# Side-chain chemistry of a nanobody against a phage head-tail connector

How does a binder grip a site that is part helix and part loop, with aromatic rings interspersed among charged side chains? Rings offer nonpolar surface to cover, while charges and exposed backbone need partners to replace the water they lose. The phage gp6-like head-tail connector protein poses this problem near the C-terminal end of the sequence used here, which may be one domain of it.

Target: MTILSVIDLKEHLNITEGTDDTLIASKIGAAEAWIAQFIGVALDDAETFPDGTPEPIKEAIRQLVAHLYENREATLVGISITDVSPGLFDLMAPYRVWEF

Starting nanobody (VHH): QVQLVESGGGLVQAGGSLRLSCAASGRTDRIGIVGWFRQAQGKEREFVATIAWAISRTYYTNSVKGRFTISRDDATNTVYLQMNSLKPEDTAIYYCAAADYRSNRRVDREEYYNYWGQGTQVTVSS

Here is the predicted structure of the unmutated complex.
């Protein structure tokens, strides 16, 4: 289950047709997994996020999906997150779970 | 760039207390964690304690739990290490260190800390 739906991302991207629905779904999965790995917990983790996924994390998903959609041949392997959007770290950093 | 300046070190008798301070300046908005490492003469530098900047969560190596307390003053961007019940084996140079919020999430690995102070000597006599 994803945090955001294809419909959510189509609204963000101002897309009305269905041609790319499967592609967008794939990019949502990739973006959410990457962000979860950075944060250190699942984005819907009930202990960390008792009120649900924070809105800044959802915005980070939208921005990363938009980048991956606009750059369809780009991969997350070898991509610095700062190259995607300078503000992406600012959205995620307060929610990072540090480990011992 | 982040600058870290330690203070508060000195000579104290076993059982005594000291409070170390680490004042952070510069791009402090990019700090993820700030903590302390120490290096005794002839030994490798080791993790002591760290505090997560945004949520004030604290982490301690086992040998200092219950004796040391790390805290942060948001108003002054200063991190404190309150050291109680000091033992001769606590004698070391204590270094303040900070990691960027993009660094590896492990708090106890010195290679993930980007910024370092010059150190302050703590000497605990028996």
């Amino acid at each position: 289950m994803t945090i955001l739906s294809v419909i959510d991302l189509k609204e963000h991207l101002n897309i009305t047709e269905g041609t790319d629905d499967t592609l967008i779904a794939s990019k949502i999965g990739a973006a959410e997994a990457w962000i979860a790995q950075f944060i250190g917990v699942a984005l819907d983790d009930a202990e960390t996020f008792p009120d649900g996924t924070p809105e800044p994390i959802k915005e980070a998903i939208r921005q990363l999906v938009a980048h991956l959609y606009e750059n369809r041949e780009a991969t997350l392997v070898g991509i610095s997150i700062t190259d995607v959007s300078p503000g992406l770290f600012d959205l995620m950093a307060p929610y990072r779970v540090w480990e011992f | 760039q982040v600058q870290l300046v330690e203070s508060g070190g000195g000579l104290v008798q076993a059982g005594g207390s000291l409070r170390l301070s680490c004042a952070a300046s510069g791009r402090t908005d990019r700090i993820g964690i700030v903590g302390w490492f120490r290096q005794a003469q002839g030994k490798e530098r080791e993790f002591v304690a760290t505090i997560a900047w945004a949520i004030s969560r604290t982490y301690y190596t086992n040998s200092v739990k219950g004796r040391f307390t790390i805290s942060r003053d948001d108003a002054t961007n200063t991190v404190y290490l309150q050291m109680n019940s000091l033992k001769p084996e606590d004698t070391a140079i204590y270094y303040c260190a900070a990691a960027d919020y993009r660094s590896n999430r492990r708090v106890d690995r010195e290679e993930y800390y980007n910024y370092w102070g010059q150190g302050t000597q703590v000497t605990v006599s028996s």

All structures and binding effects described here are model predictions, not experimental findings. Numbering runs sequentially along each chain, without an antibody numbering scheme.

The target presents F89, D90, A93, P94 and Y95 on helical surface, followed by a loop from R96 to F100. The nanobody meets these mainly with its CDR2 and CDR3 loops. Each mutant is built on and compared with the baseline, the best design so far, which is initially the starting nanobody.

## D108L

Binder D108, in CDR3, rests against target F100. With leucine there, predicted binding is weaker. The mutant has no reliable modelled pose, so its contacts are unknown. Leucine looks like a natural neighbor for a phenyl ring, but aspartate may help shape CDR3 or suit a partly exposed position.

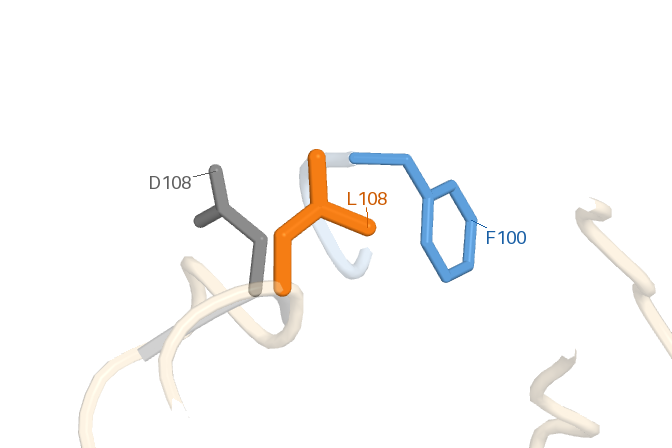
D108L beside target F100, with the old side chain in gray, the new one in orange and target residues in blue. In every panel, a dashed line is a polar contact in that particular model; the text counts only contacts that most of the models share.

## G32L + R102F

In the binder, G32 of CDR1 grazes target W98, and R102 of CDR3 lies against target F89. The pair weakens predicted binding and leaves the placement uncertain. Leucine could crowd the space glycine leaves, or a rigid ring could fit poorly at 102; this mutant cannot separate the two.

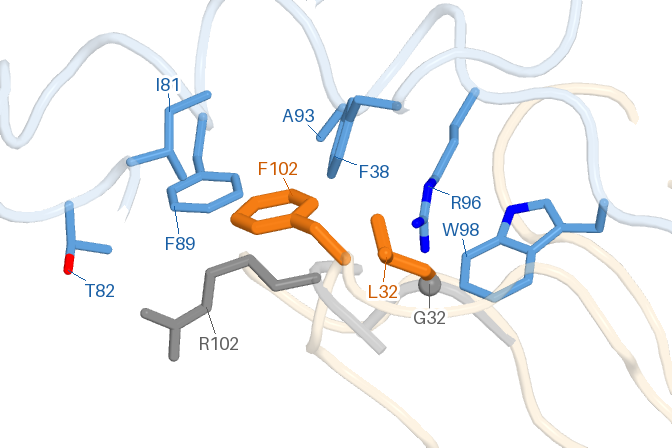
G32L + R102F laid onto the baseline pose, near target F89, R96 and W98.

## R57E + N104Y

Binder R57, in CDR2, only brushes target V97, while N104 in CDR3 lightly touches target R96 and W98. Predicted binding is weaker, with no dependable pose. Either the charge reversal or the added bulk might be responsible.

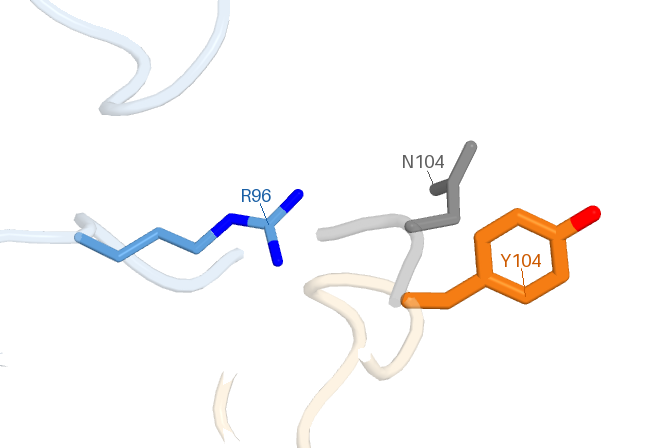
The N104Y substitution near target R96.

## I55P + Y59I

Both positions are in the binder's CDR2. I55 skims target P94, and Y59 lies against target W98 while hydrogen bonding to its backbone. This mutant is predicted to bind more weakly and cannot be placed with confidence. Proline restricts the backbone, and isoleucine lacks tyrosine's ring and hydroxyl, so either could be costly.

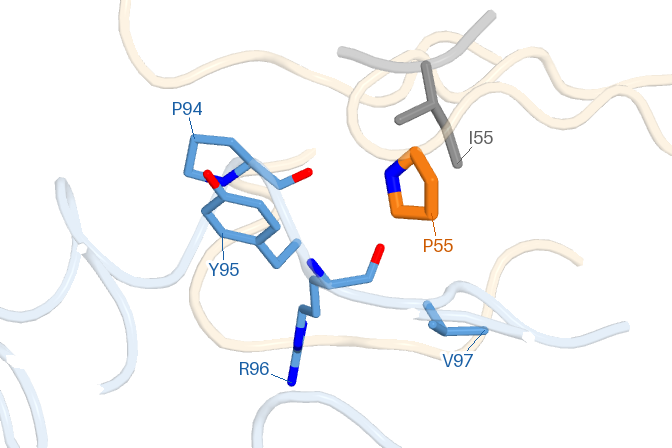
I55P laid onto the baseline pose, beside target P94, Y95, R96 and V97.

## R102M

Binder R102 contacts the ring of target F89. Methionine leaves predicted binding about the same. It keeps the F89 contact and also reaches target I81. Arginine's hydrocarbon stem, which methionine resembles, probably matters more here than its charge.

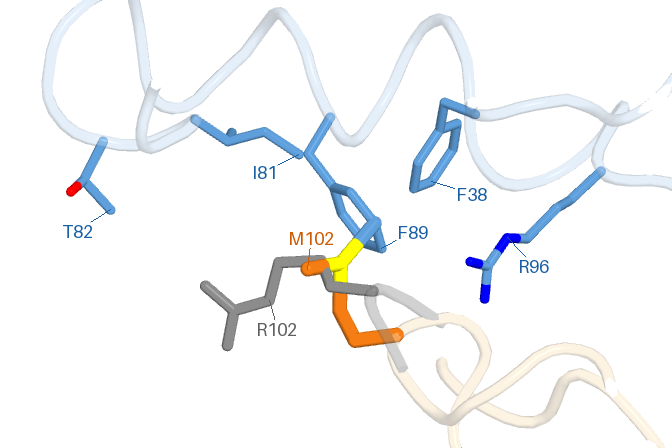
R102M among target F38, I81, T82, F89 and R96.

## R102Q

Glutamine now replaces the same arginine beside target F89. Predicted binding is again essentially unchanged. Q102 still meets F89, and binder Y59 gains contact with target F100. Charged, nonpolar and neutral polar side chains all serve at 102, perhaps because each is long and flexible. The baseline keeps arginine.

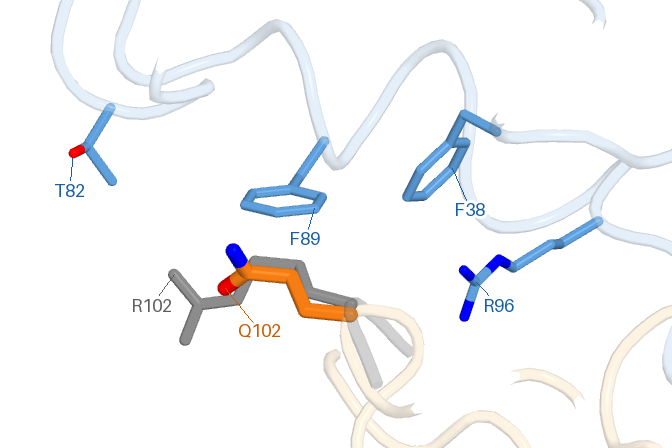
R102Q with target F38, T82, F89 and R96.

## G32A

This substitution adds a methyl group to binder G32, at the edge of target W98. The result is weaker predicted binding, without a trustworthy pose. CDR1 may need glycine's backbone freedom or have no room for a side chain. Position 32 could therefore also explain the result for G32L + R102F.

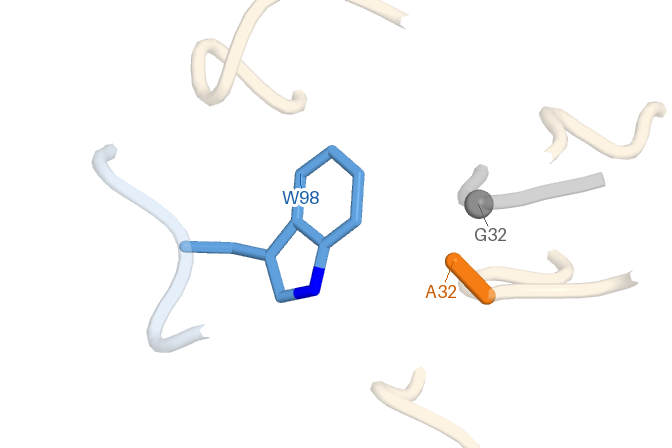
G32A next to target W98.

## R57K + N104G

Binder R57 has a marginal contact with target V97, as N104 does with target R96 and W98. Predicted binding hardly changes, and the baseline stays. K57 finds no lasting partner, while G104 remains in light contact with the same residues. Binder Y101 gains target F38 but loses its hydrogen bond to target D90, and binder Y59 loses its bond to the W98 backbone. Neither original side chain seems essential in this pose.

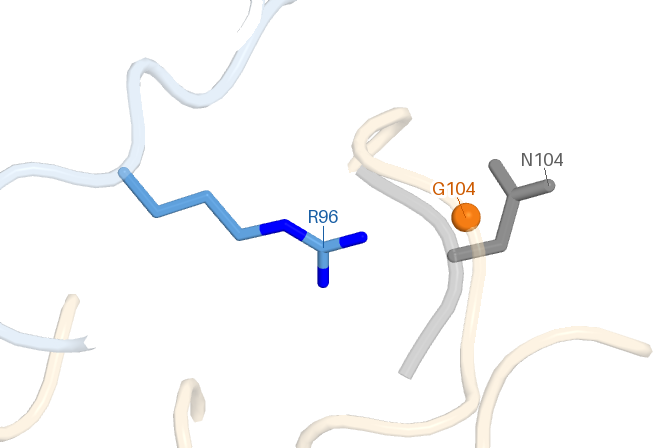
The N104G substitution near target R96.

## I33A + R106K

Binder I33, in CDR1, sits against target W98, and R106, in CDR3, against target E99. Together the substitutions make predicted binding stronger, and this mutant becomes the baseline.

The pose shifts. A33 still touches W98, and K106 hydrogen bonds to the backbone of target F100. In CDR2, A54 gains target Y95 and I55 gains target T48 and F49. Meanwhile binder S103 loses its backbone hydrogen bond to target R96, and binder R105 loses its packing and salt bridge with E99. A smaller residue at 33 may let the nanobody settle differently around W98, although the pair does not establish either substitution's share.

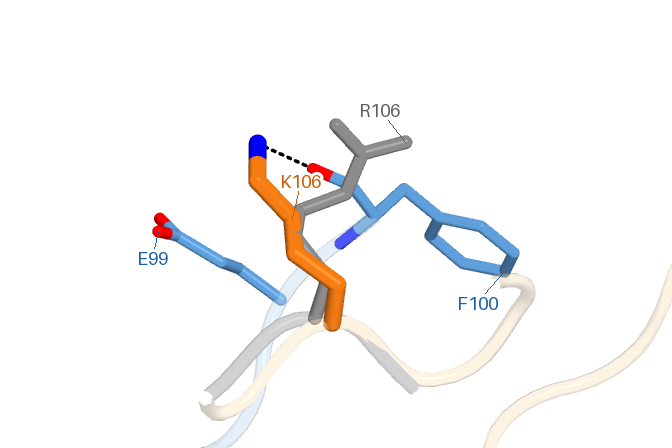
R106K beside target E99 and F100, with the old binder laid onto the new pose.

## S56K

In the new baseline, binder S56 of CDR2 contacts target P50. Lysine strengthens predicted binding and is carried forward. Yet K56 has no persistent target contact. Binder K106 gains packing with target E99, while binder I55 loses target F49 and binder R57 loses target V97. These contacts do not explain the gain, though a positive charge may generally suit this acidic target.

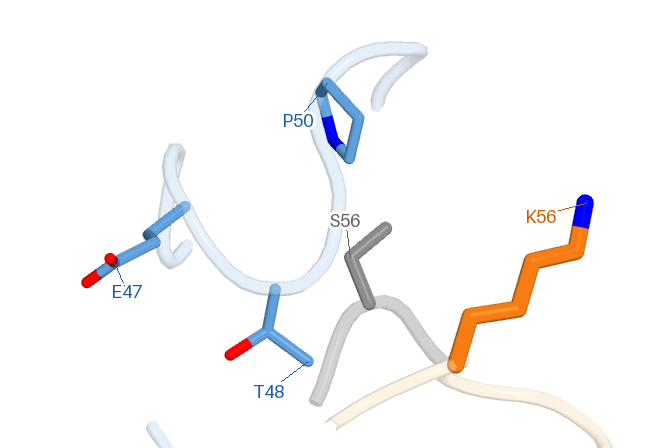
S56K near target E47, T48 and P50.

## I55R

Binder I55 now nestles against target T48, Y95 and V97. With arginine, predicted binding is much weaker. R55 makes only glancing contact with target T48, F49, P94 and Y95. Its binder neighbors suffer too: A54 loses Y95, R57 loses a hydrogen bond to T48, and Y101 loses P94. Gains elsewhere, including the restored bond from binder S103 to target R96, do not compensate. This largely nonpolar patch probably suits a compact hydrophobic side chain better than a long charged one.

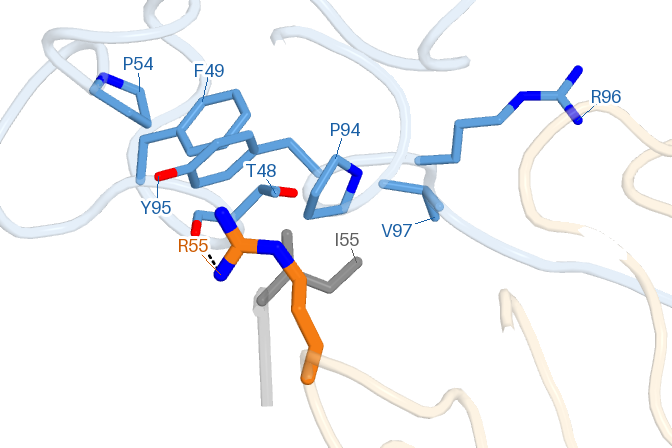
I55R among target T48, F49, P94, Y95 and V97.

## R57F + R105Y

Binder R57 hydrogen bonds to target T48. Binder R105, in CDR3, lies along target R96 and W98, hydrogen bonds to the V97 backbone and pairs its own backbone with that of E99. Predicted binding becomes far weaker, and no convincing pose emerges. Replacing R105 would remove a positive charge close to R96, but rigid rings may be unable to reproduce the arginines' reach and hydrogen bonding. The loss cannot be assigned to one position.

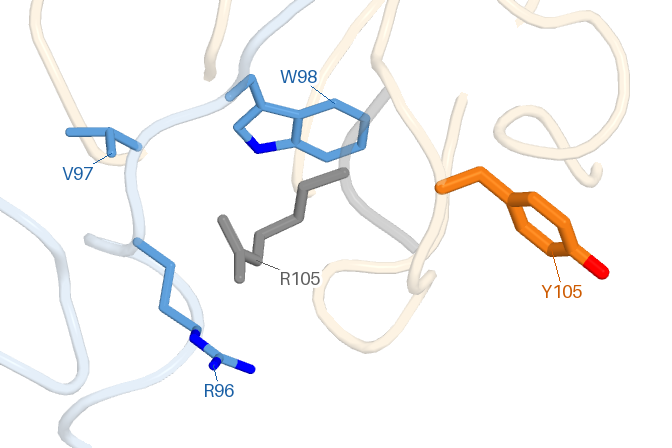
R105Y laid onto the baseline pose, beside target R96, V97 and W98.

## V107S

Binder V107, in CDR3, touches target W98, E99 and F100 and makes a backbone-to-backbone hydrogen bond with E99. Serine gives much weaker predicted binding and an unresolved placement. It could in principle make the same backbone bond, so the likely loss is valine's nonpolar surface against the two rings, along with its preference for an extended backbone.

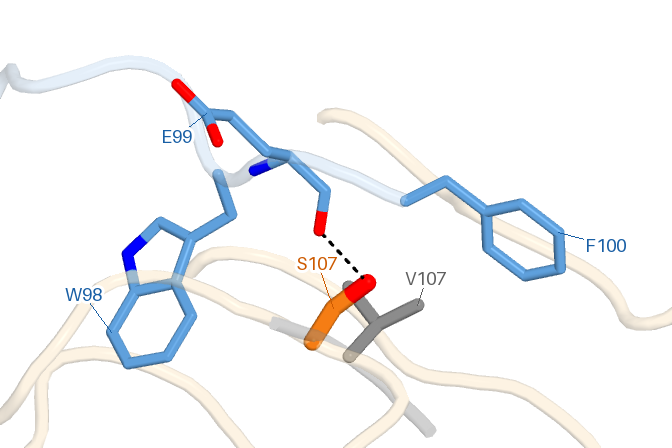
V107S against target W98, E99 and F100.

## A33V

Binder A33 contacts target W98, and valine restores some of the original isoleucine's bulk. This mutant is predicted to bind far more weakly. V33 still touches W98, but A54 loses target Y95 and I55 loses target T48 and V97. The starting design's S103–R96 hydrogen bond and R105–E99 salt bridge (binder residue first) both return.

A branched residue at 33 thus seems to push the nanobody back toward its earlier arrangement. This supports a role for I33A in the earlier gain, and shows that recovering a salt bridge need not improve an interface.

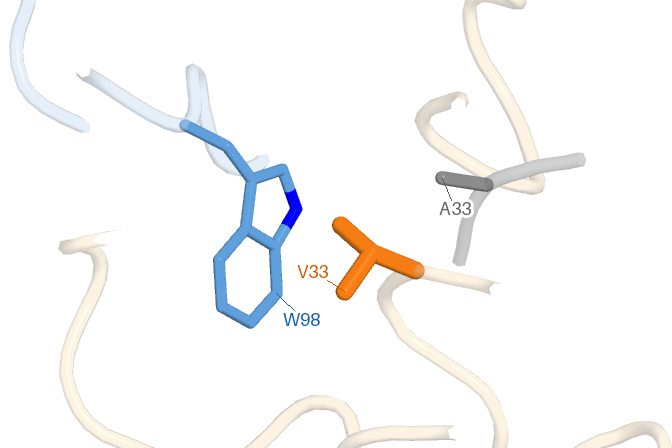
A33V against target W98.

## Y101H

Binder Y101, in CDR3, spans target F89, D90, A93 and P94 and hydrogen bonds to D90. Histidine makes predicted binding much weaker. H101 retains A93 and P94 but loses F89 and D90, while binder R57 regains target V97. The smaller ring apparently cannot reach across this stretch of helix.

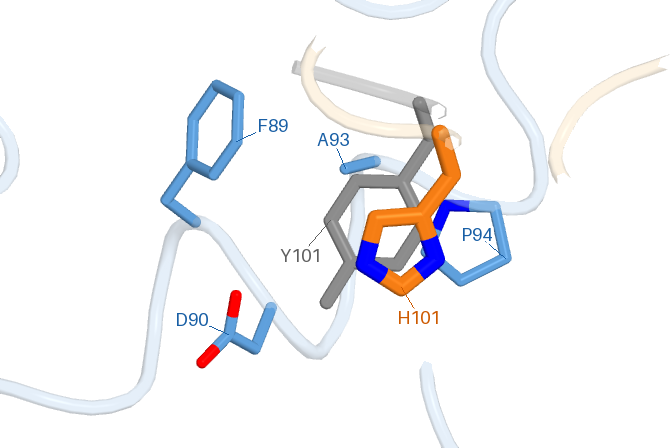
Y101H over target F89, D90, A93 and P94.

## Y59M

In this baseline, binder Y59 contacts target W98 and F100 and hydrogen bonds to the W98 backbone. Far weaker predicted binding follows the substitution, with no reliable pose to inspect. Methionine, like the isoleucine paired earlier with I55P, offers nonpolar surface without a ring or hydroxyl. Hydrophobicity alone appears insufficient here.

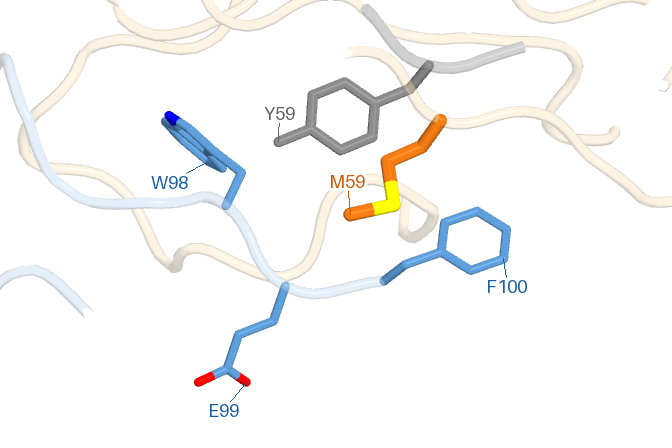
Y59M beside target W98, E99 and F100.

## Y101W

Tryptophan replaces binder Y101, which covers target F89, D90, A93 and P94 and bonds to D90. Predicted binding is much weaker, and the mutant's position on the target is uncertain. Since smaller and larger rings both fare badly, tyrosine's particular shape and hydroxyl placement are probably what suit this surface.

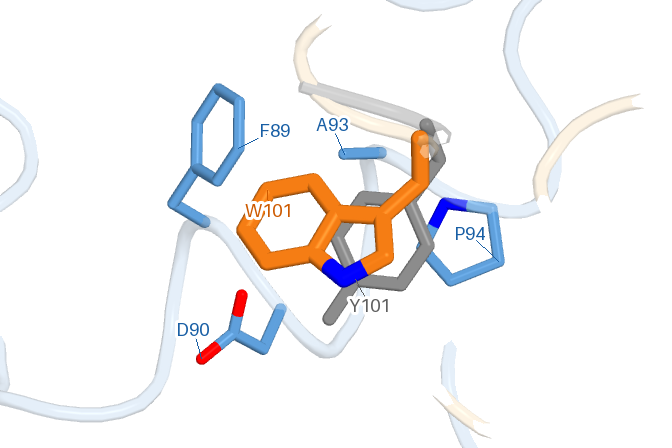
Y101W laid onto the baseline pose, over target F89, D90, A93 and P94.

## A54M

Binder A54, in CDR2, touches target P94 and Y95. Predicted binding is stronger with methionine, which joins the baseline. M54 has the same partners, so the likely benefit is fuller coverage of their rings by a longer, adaptable nonpolar side chain.

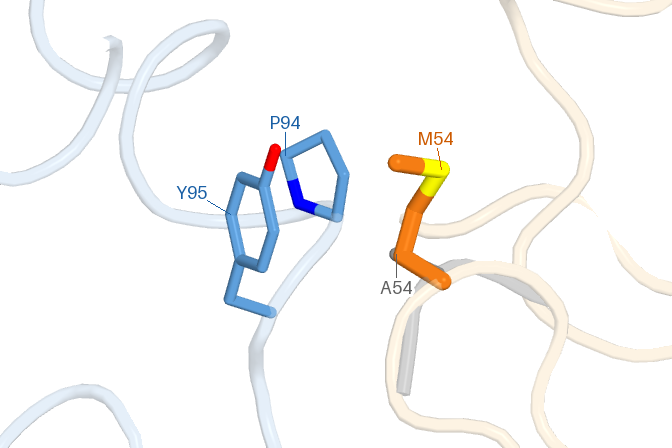
A54M against target P94 and Y95.

## What this target wants from a binder

The best design carries I33A + A54M + S56K + R106K. Its predicted binding is much stronger than that of the starting nanobody, and its interface is modelled with confidence.

Final nanobody: QVQLVESGGGLVQAGGSLRLSCAASGRTDRIGAVGWFRQAQGKEREFVATIAWMIKRTYYTNSVKGRFTISRDDATNTVYLQMNSLKPEDTAIYYCAAADYRSNRKVDREEYYNYWGQGTQVTVSS

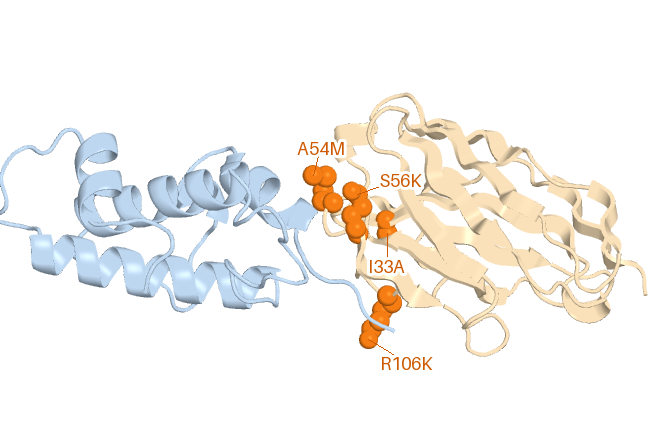
The final complex, with the target in pale blue, the binder in pale orange and side chains that differ from the start as orange spheres.

The predictions favor a close fit around target W98 and F100. On the binder, that means glycine at 32, a small alanine at 33, tyrosine's ring and hydroxyl at 59, and nonpolar valine at 107, with framework F47 and D108 also meeting F100. Binder R105 and V107 hydrogen bond to the target loop's backbone, and K106 bonds to the F100 backbone and forms a salt bridge with E99, although the separate value of R105 and K106 is untested.

Along the helical surface, the predictions favor tyrosine at binder 101, reaching target F89 and D90, and hydrophobic residues at 54 and 55 to cover target P94, Y95, T48 and V97. Lysine is favored over serine at binder 56 for unclear reasons, and binder 102 accepts several flexible side chains.

The changes to avoid, according to these predictions, are added bulk at binder 32 or 33, arginine at 55, a nonaromatic residue at 59, a different ring at 101, a small polar residue at 107 and leucine at 108.